# Walking a Minibinder Across a DUF721 Helical Surface

The feature to look for first at this site is a tyrosine near the end of a target helix: a broad aromatic ring with a hydroxyl, exposed enough for several binder residues to reach at once. It belongs to a DUF721 domain-containing protein from the Bacteroidota/Chlorobiota group. No laboratory measurement stands behind what follows; the structures and the binding outcomes are all computed.

Target sequence: MLSGFKSIKEVFENEPKLRGIRSVVKESLAVYDFFIIFPEFKKAVIPQKVEKKRLFLKIENPVWRNELKFKETEIVKKINSHFKTEIIKWIKFIS

Starting binder, an 83-residue minibinder: QERRVRIEVTVSEEDGREIYTLRLRLRGRFFDRSEEARLDSKAEAEEVLRSLVELFPPIYVELDGRTYVFERTRDGIRKREVQ

This is the structural model for those sequences.
Amino acid sequence: MLSGFKSIKEVFENEPKLRGIRSVVKESLAVYDFFIIFPEFKKAVIPQKVEKKRLFLKIENPVWRNELKFKETEIVKKINSHFKTEIIKWIKFIS
Amino acid sequence: QERRVRIEVTVSEEDGREIYTLRLRLRGRFFDRSEEARLDSKAEAEEVLRSLVELFPPIYVELDGRTYVFERTRDGIRKREVQ
Repeated sequence: MLSGFKSIKEVFENEPKLRGIRSVVKESLAVYDFFIIFPEFKKAVIPQKVEKKRLFLKIENPVWRNELKFKETEIVKKINSHFKTEIIKWIKFIS
Repeated sequence: QERRVRIEVTVSEEDGREIYTLRLRLRGRFFDRSEEARLDSKAEAEEVLRSLVELFPPIYVELDGRTYVFERTRDGIRKREVQ
């Protein structure tokens, strides 16, 4: 009865009254945890937002932006693996 | 510009029932997102609040006209009232 929430799935799965909060949480988690997942990107990449399963990454250095575009699939996979569910499908690389 | 996660919890009465309204706001340099949930169970509201506090420290919780910050420390999550 008083078991705490253990995962994002348990908290938010299938509760209609929480649909809005669940959406904001899912769209924010990749941004919030980005540097936990990718500490090596701390000085080069600014995660902006997730919108419709697109993660927006601001990368001012064009060499870094091109390198990471090549690795888009790996980045997406690592993020979704960290959360054990698909929260993003694509990355939008902006300057 | 500082990221800030804030949740406001208000309690109202509708048709003899207590309604718990949770308003979540996330602000960052390039986004500002807000959503709310209206719950008719105190236990459910507390479970949602507990989960958000664990997911998003530091988080500011506004309840009963007071604001608390929950922060991640080496000893776990610490609650502190702010002015």

The tyrosine is target Y32. In the starting model, binder R3, V5 and F56 pack against it, and the backbone of binder P57 hydrogen-bonds to it. Beside it runs a greasy helical stretch, target I21, V24, V25 and L29, met by the binder's strands 2 and 3 and its F56 loop. The binder's helix 1 lies near target V11 and L18. Charges frame the site: binder R33 pairs with target E27, and binder D40 with target K17. Each variant below is compared with the reference, the best design so far.

## 1. L24W

Per the run, L24W appears to compromise binding, with a large predicted loss. The reference stays as it is. L24 sits on the binder's strand 2 and packs on target I21. With W24, the model no longer places the binder confidently, so no new contacts can be read. This is a lone mutation, so the loss belongs to it. Tryptophan is much larger than leucine, and the likely problem is fitting that bulk against the helix.

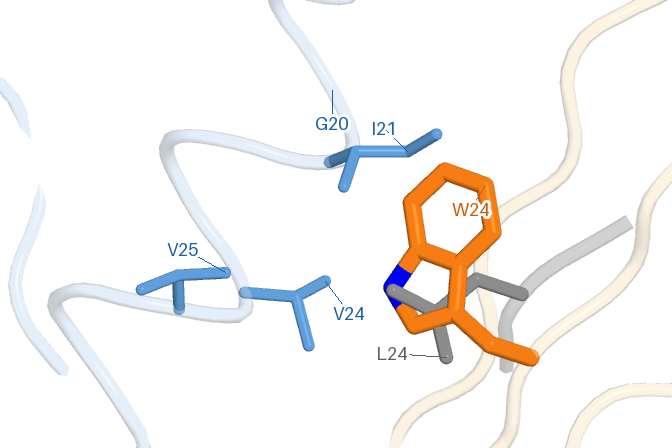
Close-up of L24W, with the old side chain in gray, the new one in orange and target residues G20, I21, V24 and V25 in blue. Each close-up shows one of several predicted models, with close polar atoms joined by dashes; the discussion ignores those that don't recur across predictions.

## 2. F30L + L52R

Annotation for the binder: F30L + L52R makes it bind the target much worse, as predicted. The reference is unchanged. F30, in a loop, packs on target Q48; L52, on helix 1, lightly touches target F12 and V25. Neither new contact can be read, because the modelled complex loses its definition. Arginine brings a charge to a greasy neighborhood, which may contribute, but the pair is not separated here.

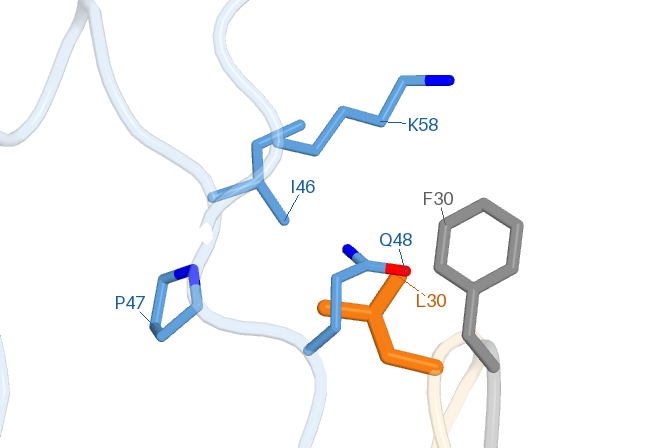
Close-up of F30L, laid onto the earlier design's pose, with target residues I46, P47, Q48 and K58.

## 3. L22V

In terms of binding, L22V is a predicted improvement over the reference. It becomes the new reference, and V22 is carried forward. Residue 22 lies on strand 2 and only grazes target I21, both before and after. The visible changes are farther along the strand: L26 now also packs on target S28 and Y32, and the backbone of R27 hydrogen-bonds to Y32. The contacts at position 22 itself do not explain the gain.

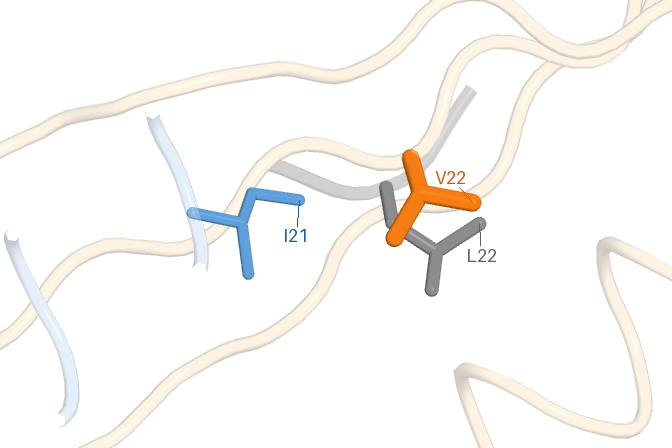
Close-up of L22V beside target residue I21.

## 4. L26E + R27A

Applied to this binder, L26E + R27A is predicted to be strongly detrimental to binding the target. The reference holds. L26 packs on target V24, S28 and Y32, while R27 contributes a hydrogen bond to Y32 through its backbone, not its side chain. With both mutations in place, the prediction offers no trustworthy arrangement. A plausible reason is that E26 sets a negative charge against greasy V24, though R27A may also matter.

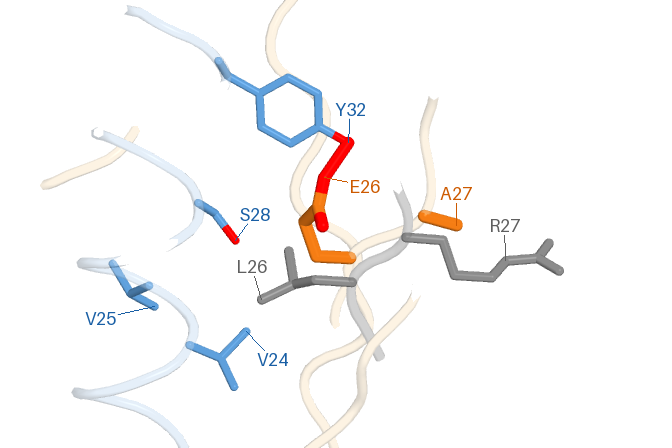
Close-up of L26E and R27A with target residues V24, V25, S28 and Y32.

## 5. L24M + L52D

Per the run, L24M + L52D appears to compromise binding, and the predicted drop is large. The reference remains. L24 now touches target I21 and V25 lightly; L52 does the same with target F12, I21 and V25. The variant's interface cannot be resolved with confidence. Methionine is still greasy, whereas aspartate puts a charge among hydrophobic side chains, so L52D is the easier suspect. Nothing here isolates it.

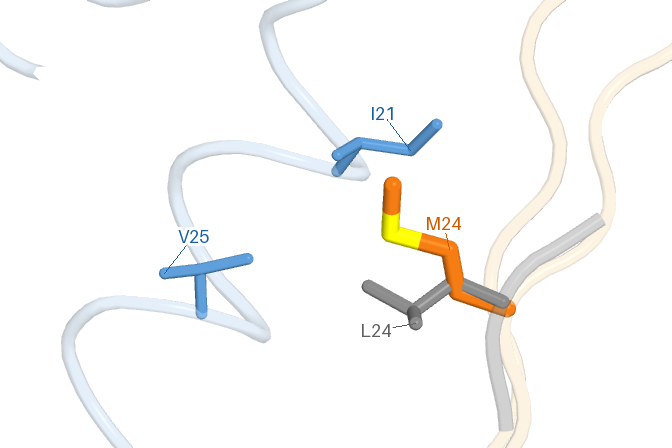
Close-up of L24M, laid onto the earlier design's pose, with target residues I21 and V25.

## 6. F31W + L39Y + L52N + F56Y

Annotation for the binder: F31W + L39Y + L52N + F56Y makes it bind the target much worse in the prediction. The reference stands. Loop residue F31 packs on target S28, V31, Y32 and K49; L39, on strand 3, covers K17; L52 brushes F12, I21 and V25; and F56 packs on V25, L29 and Y32. All four contact sets become unreadable. Polar N52 facing greasy residues is one possible cause among four.

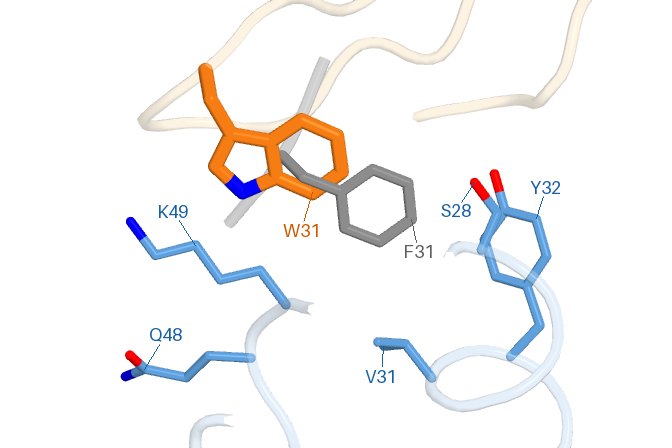
Close-up of F31W, laid onto the earlier design's pose, with target residues S28, V31, Y32, Q48 and K49.

## 7. L26N + R27K

In terms of binding, L26N + R27K is predicted to be a large step backward from the reference, which is kept. L26 packs on target V24, S28 and Y32, and the backbone of R27 bonds to Y32. The variant yields no dependable placement. R27K preserves the positive charge, while L26N replaces a greasy side chain with a polar one against V24. That makes residue 26 the likelier source of trouble, without proving it.

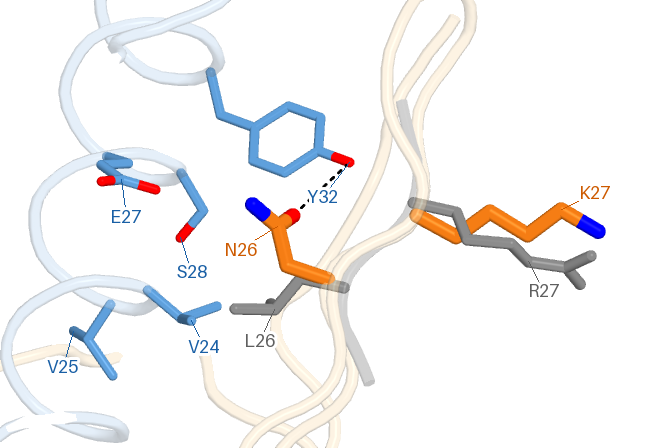
Close-up of L26N and R27K with target residues V24, V25, E27, S28 and Y32.

## 8. R3L + E35S + D40E + F56Y

Applied to this binder, R3L + E35S + D40E + F56Y is predicted to be severely detrimental to binding the target. The reference does not move. R3 packs on target Y32, E35 on G20, I21 and V24, and F56 on V25, L29 and Y32; D40 forms a salt bridge with K17. The model cannot settle on an interface for the variant. Serine is shorter than glutamate and may cover less of the helix, but four mutations share the blame.

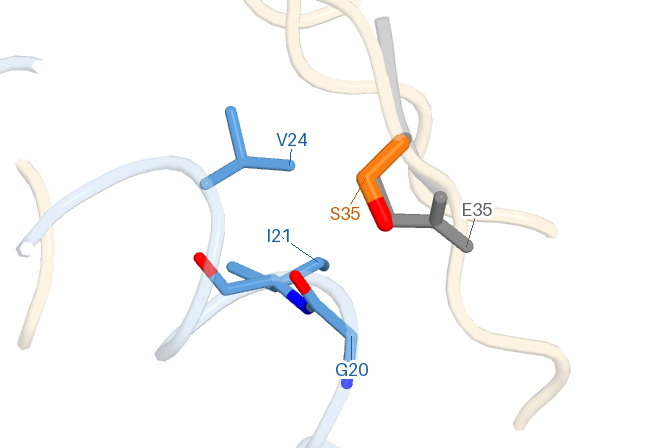
Close-up of E35S with target residues G20, I21 and V24.

## 9. R3T + L26H + E44R + F56L

Per the run, R3T + L26H + E44R + F56L appears to compromise binding, a plain predicted loss. The reference is retained, but this time the new contacts can be read. T3 still packs on target Y32. H26 gains a hydrogen bond to S28 and loses Y32. L56 keeps L29 but gives up V25 and Y32. On helix 1, E44 sits near like-charged E15 yet pairs with K17; R44 loses that pairing, since its charge now matches K17's. This may be part of the cost, but the mutations are not separated.

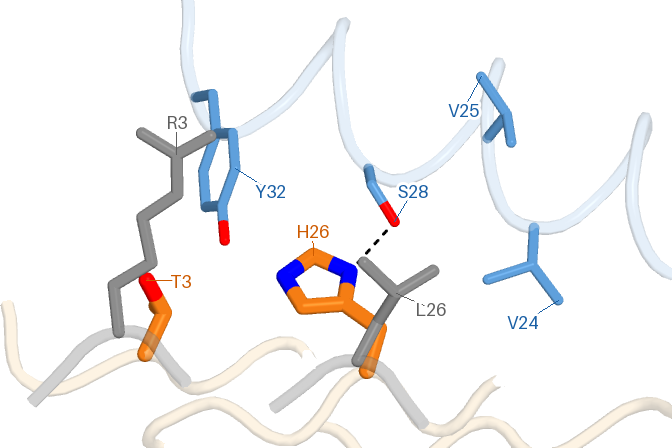
Close-up of L26H and R3T with target residues V24, V25, S28 and Y32.

## 10. R4S + L39I + E44K + L55F

Annotation for the binder: R4S + L39I + E44K + L55F makes it bind the target worse, according to the prediction. The reference carries on. Residue 4 merely grazes target Y32 either way. F55 widens its packing from F12 to F12, V25 and L29, and K44 packs on V11 and pairs with E15. Against these gains, I39 no longer packs on K17, and K44 cannot pair with it. Losing contacts around K17 may outweigh the additions.

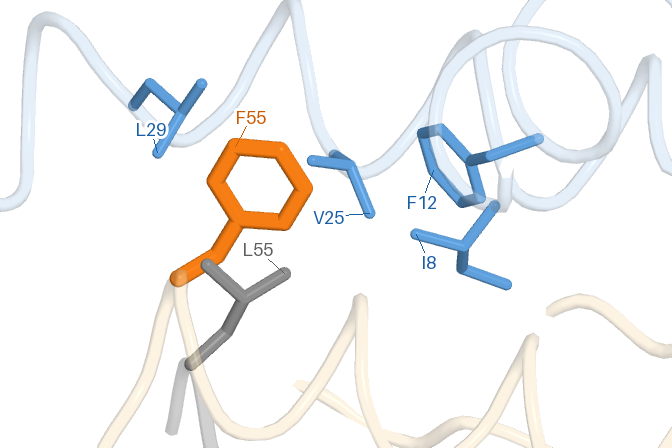
Close-up of L55F with target residues I8, F12, V25 and L29.

## 11. F31I + A37L + S51M + L55K

In terms of binding, F31I + A37L + S51M + L55K is predicted to be a large step backward from the reference, which survives. F31 packs on target S28, V31, Y32 and K49; A37, on strand 3, on I21; S51 on V11; and L55 on F12. None of the replacements has a reliable modelled position. A37L adds bulk where a small side chain meets I21, one possible reason in a crowded combination.

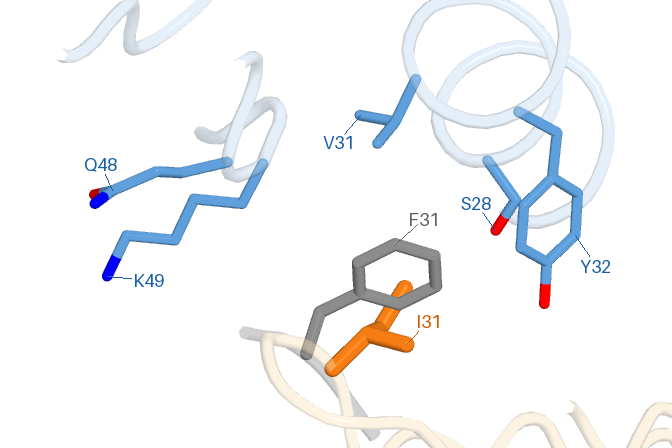
Close-up of F31I, laid onto the earlier design's pose, with target residues S28, V31, Y32, Q48 and K49.

## 12. A37M

Applied to this binder, A37M is predicted to be highly detrimental to binding the target. The reference is not replaced. A37 packs on target I21 from strand 3, and once methionine takes its place the predicted complex is too uncertain to interpret. As the only mutation, A37M owns this result. Methionine is far longer than alanine, so the simplest inference is that there is little room for it here.

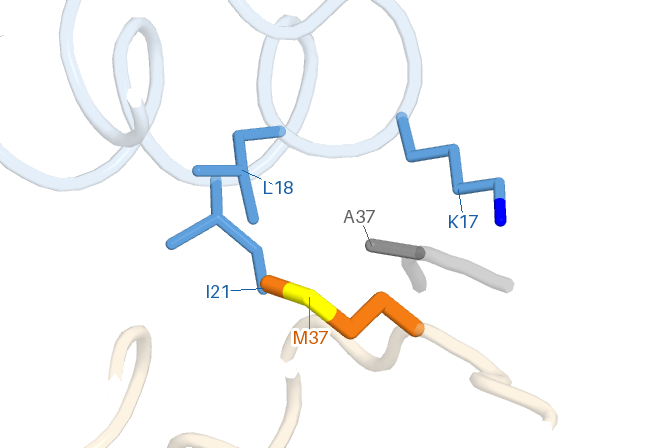
Close-up of A37M with target residues K17, L18 and I21.

## 13. R3Q + F30M + E35Q + A37S

Per the run, R3Q + F30M + E35Q + A37S appears to compromise binding, again by a large predicted margin. The reference persists. R3 packs on target Y32, F30 on Q48, E35 on G20, I21 and V24, and A37 on I21. The variant's contacts cannot be assigned. A37S stays small but turns polar beside greasy I21, which might hurt; the other three mutations are equally open to suspicion.

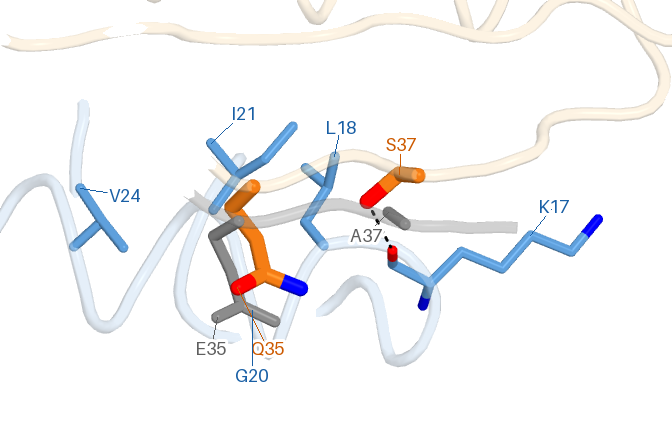
Close-up of E35Q and A37S with target residues K17, L18, G20, I21 and V24.

## 14. F56P

Annotation for the binder: F56P makes it bind the target much worse, as modelled. The reference is kept. F56 sits in the loop after helix 1 and packs on target V25, L29 and Y32. With P56, no convincing interface emerges. The mutation acts alone, so the loss can be assigned to it. Proline has no aromatic ring and is much smaller, so it probably cannot cover the same greasy surface.

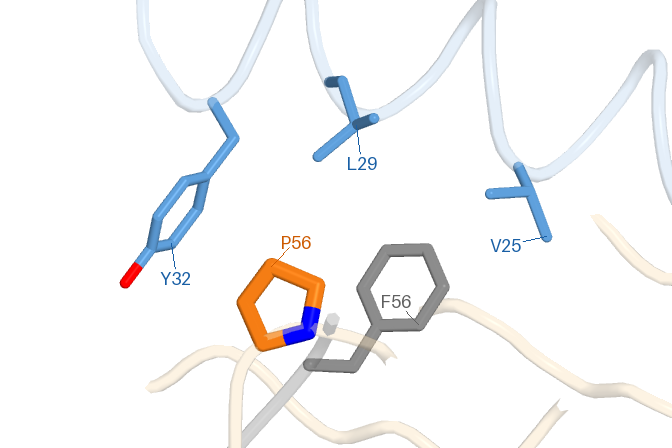
Close-up of F56P with target residues V25, L29 and Y32.

## 15. R3L + S51V

In terms of binding, R3L + S51V is a predicted improvement over the reference. Both mutations are carried forward in a new reference. L3 still packs on target Y32. On helix 1, S51 packs on V11, whereas V51 packs on I8 and F12, and neighboring E47 reaches I8. Some contacts with Y32 disappear: those of V5 and L26, and the R27 backbone hydrogen bond. Greasy valine suits greasy I8 and F12, a likely contribution, though the two mutations are not tested apart.

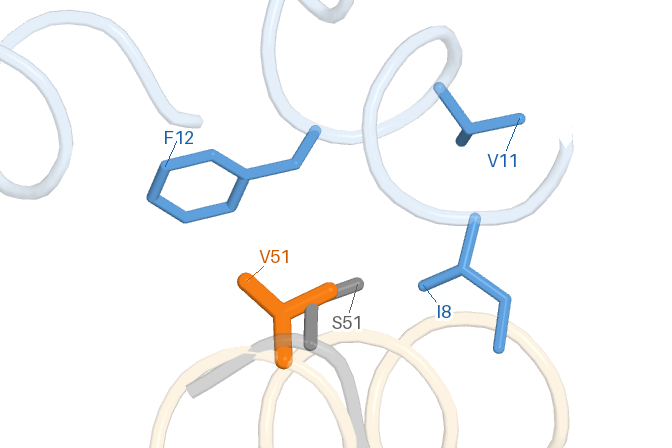
Close-up of S51V with target residues I8, V11 and F12.

## 16. R33K + E54D

Applied to this binder, R33K + E54D is predicted to be neutral for binding the target. The reference stays, and neither mutation is carried forward. R33, on strand 3, packs on target V24 and forms a salt bridge with E27. K33 does both, and its side chain adds a hydrogen bond to the backbone of V50. Residue 54 has no steady target contact before or after. Both swaps preserve charge, which fits the small effect.

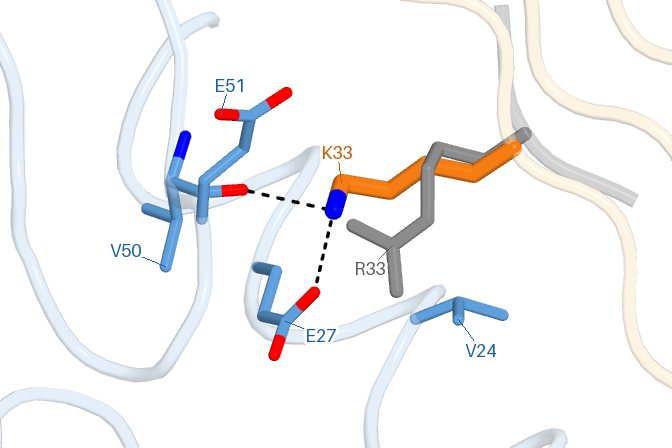
Close-up of R33K with target residues V24, E27, V50 and E51.

## 17. L24S + E35H + R50T + V51Y

Per the run, L24S + E35H + R50T + V51Y appears to compromise binding, with a large predicted loss. The reference is untouched. L24 lightly touches target I21, V24 and V25; E35 packs on G20, I21 and V24; R50 on I8; and V51 on I8 and F12. The new interface cannot be pinned down. Small, polar S24 is a poor match for its greasy neighbors, but that is only one candidate.

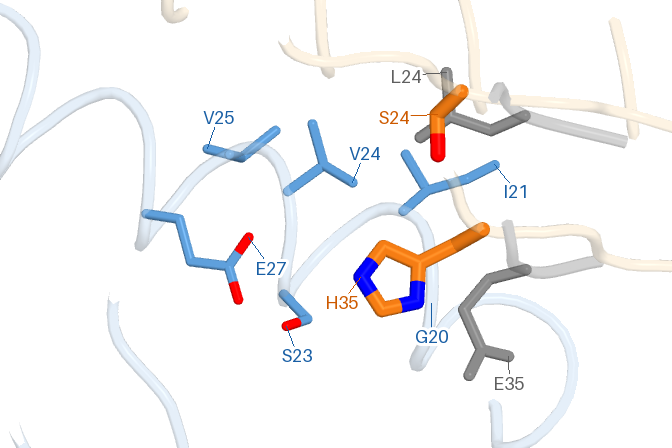
Close-up of E35H and L24S with target residues G20, I21, S23, V24, V25 and E27.

## 18. D32T + R33K + R50A + L55E

Annotation for the binder: D32T + R33K + R50A + L55E makes it bind the target better, by prediction. All four are carried forward. T32, like D32, has no steady target contact. K33 keeps its salt bridge with E27 and again bonds to the V50 backbone. A50 gives up packing on I8. E55 packs on L29 and forms a salt bridge with K9, despite sitting near like-charged D33. That new charge pairing may help, but the combination hides each share.

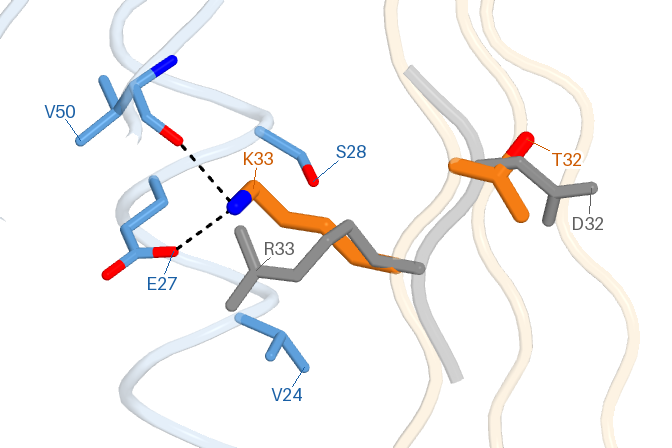
Close-up of R33K and D32T with target residues V24, E27, S28 and V50.

## The final design

The last variant is the overall best, predicted to be far better than the starting binder, with a confidently modelled interface. It carries L22V, R3L, S51V, D32T, R33K, R50A and L55E.

Final binder sequence: QELRVRIEVTVSEEDGREIYTVRLRLRGRFFTKSEEARLDSKAEAEEVLAVLVEEFPPIYVELDGRTYVFERTRDGIRKREVQ

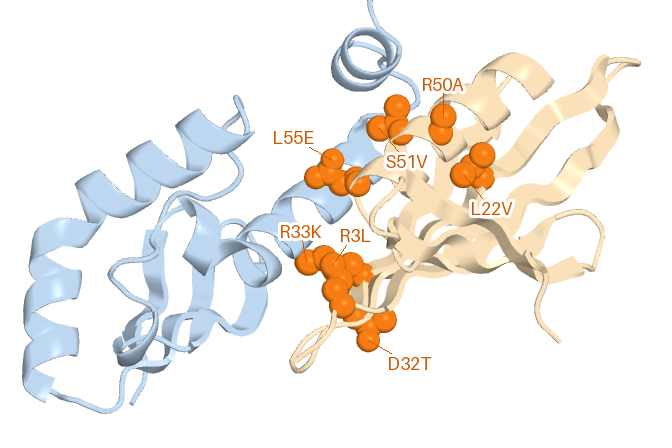
The whole final complex, with the target in pale blue, the binder in pale orange and the side chains that differ from the start as orange spheres.

## What this target wants from a binder

The predictions favor a greasy center with well-placed charges around it. The clearest lessons come from lone mutations. Position 24 should not become tryptophan, position 37 should not become methionine, and position 56 should not become proline. Keeping L24, A37 and F56 is the favored choice: a medium greasy side chain, a small one, and an aromatic ring over target V25 and L29.

Other lessons are less certain, because the mutations came together. L26 faces target V24, and every polar replacement there sits in a losing variant. The same is true of L52, near F12. F30, F31 and E35 also appear only in losing combinations when changed, so keeping them is prudent. At position 51, valine against I8 and F12 belongs to a winning pair, while methionine and tyrosine fall in losing groups. Leucine at position 3 appears in both a losing and a winning combination, so its company matters.

For charge, the favored pattern is acidic D40 and E44 near target K17, a basic residue at 33 for E27, and E55 for K9. Reversing the charge at 44 accompanies losses both times. Position 33 accepts arginine or lysine. Avoid crowding the small A37 site, placing polar groups against the V24 surface, or giving up the acidic partners of K17.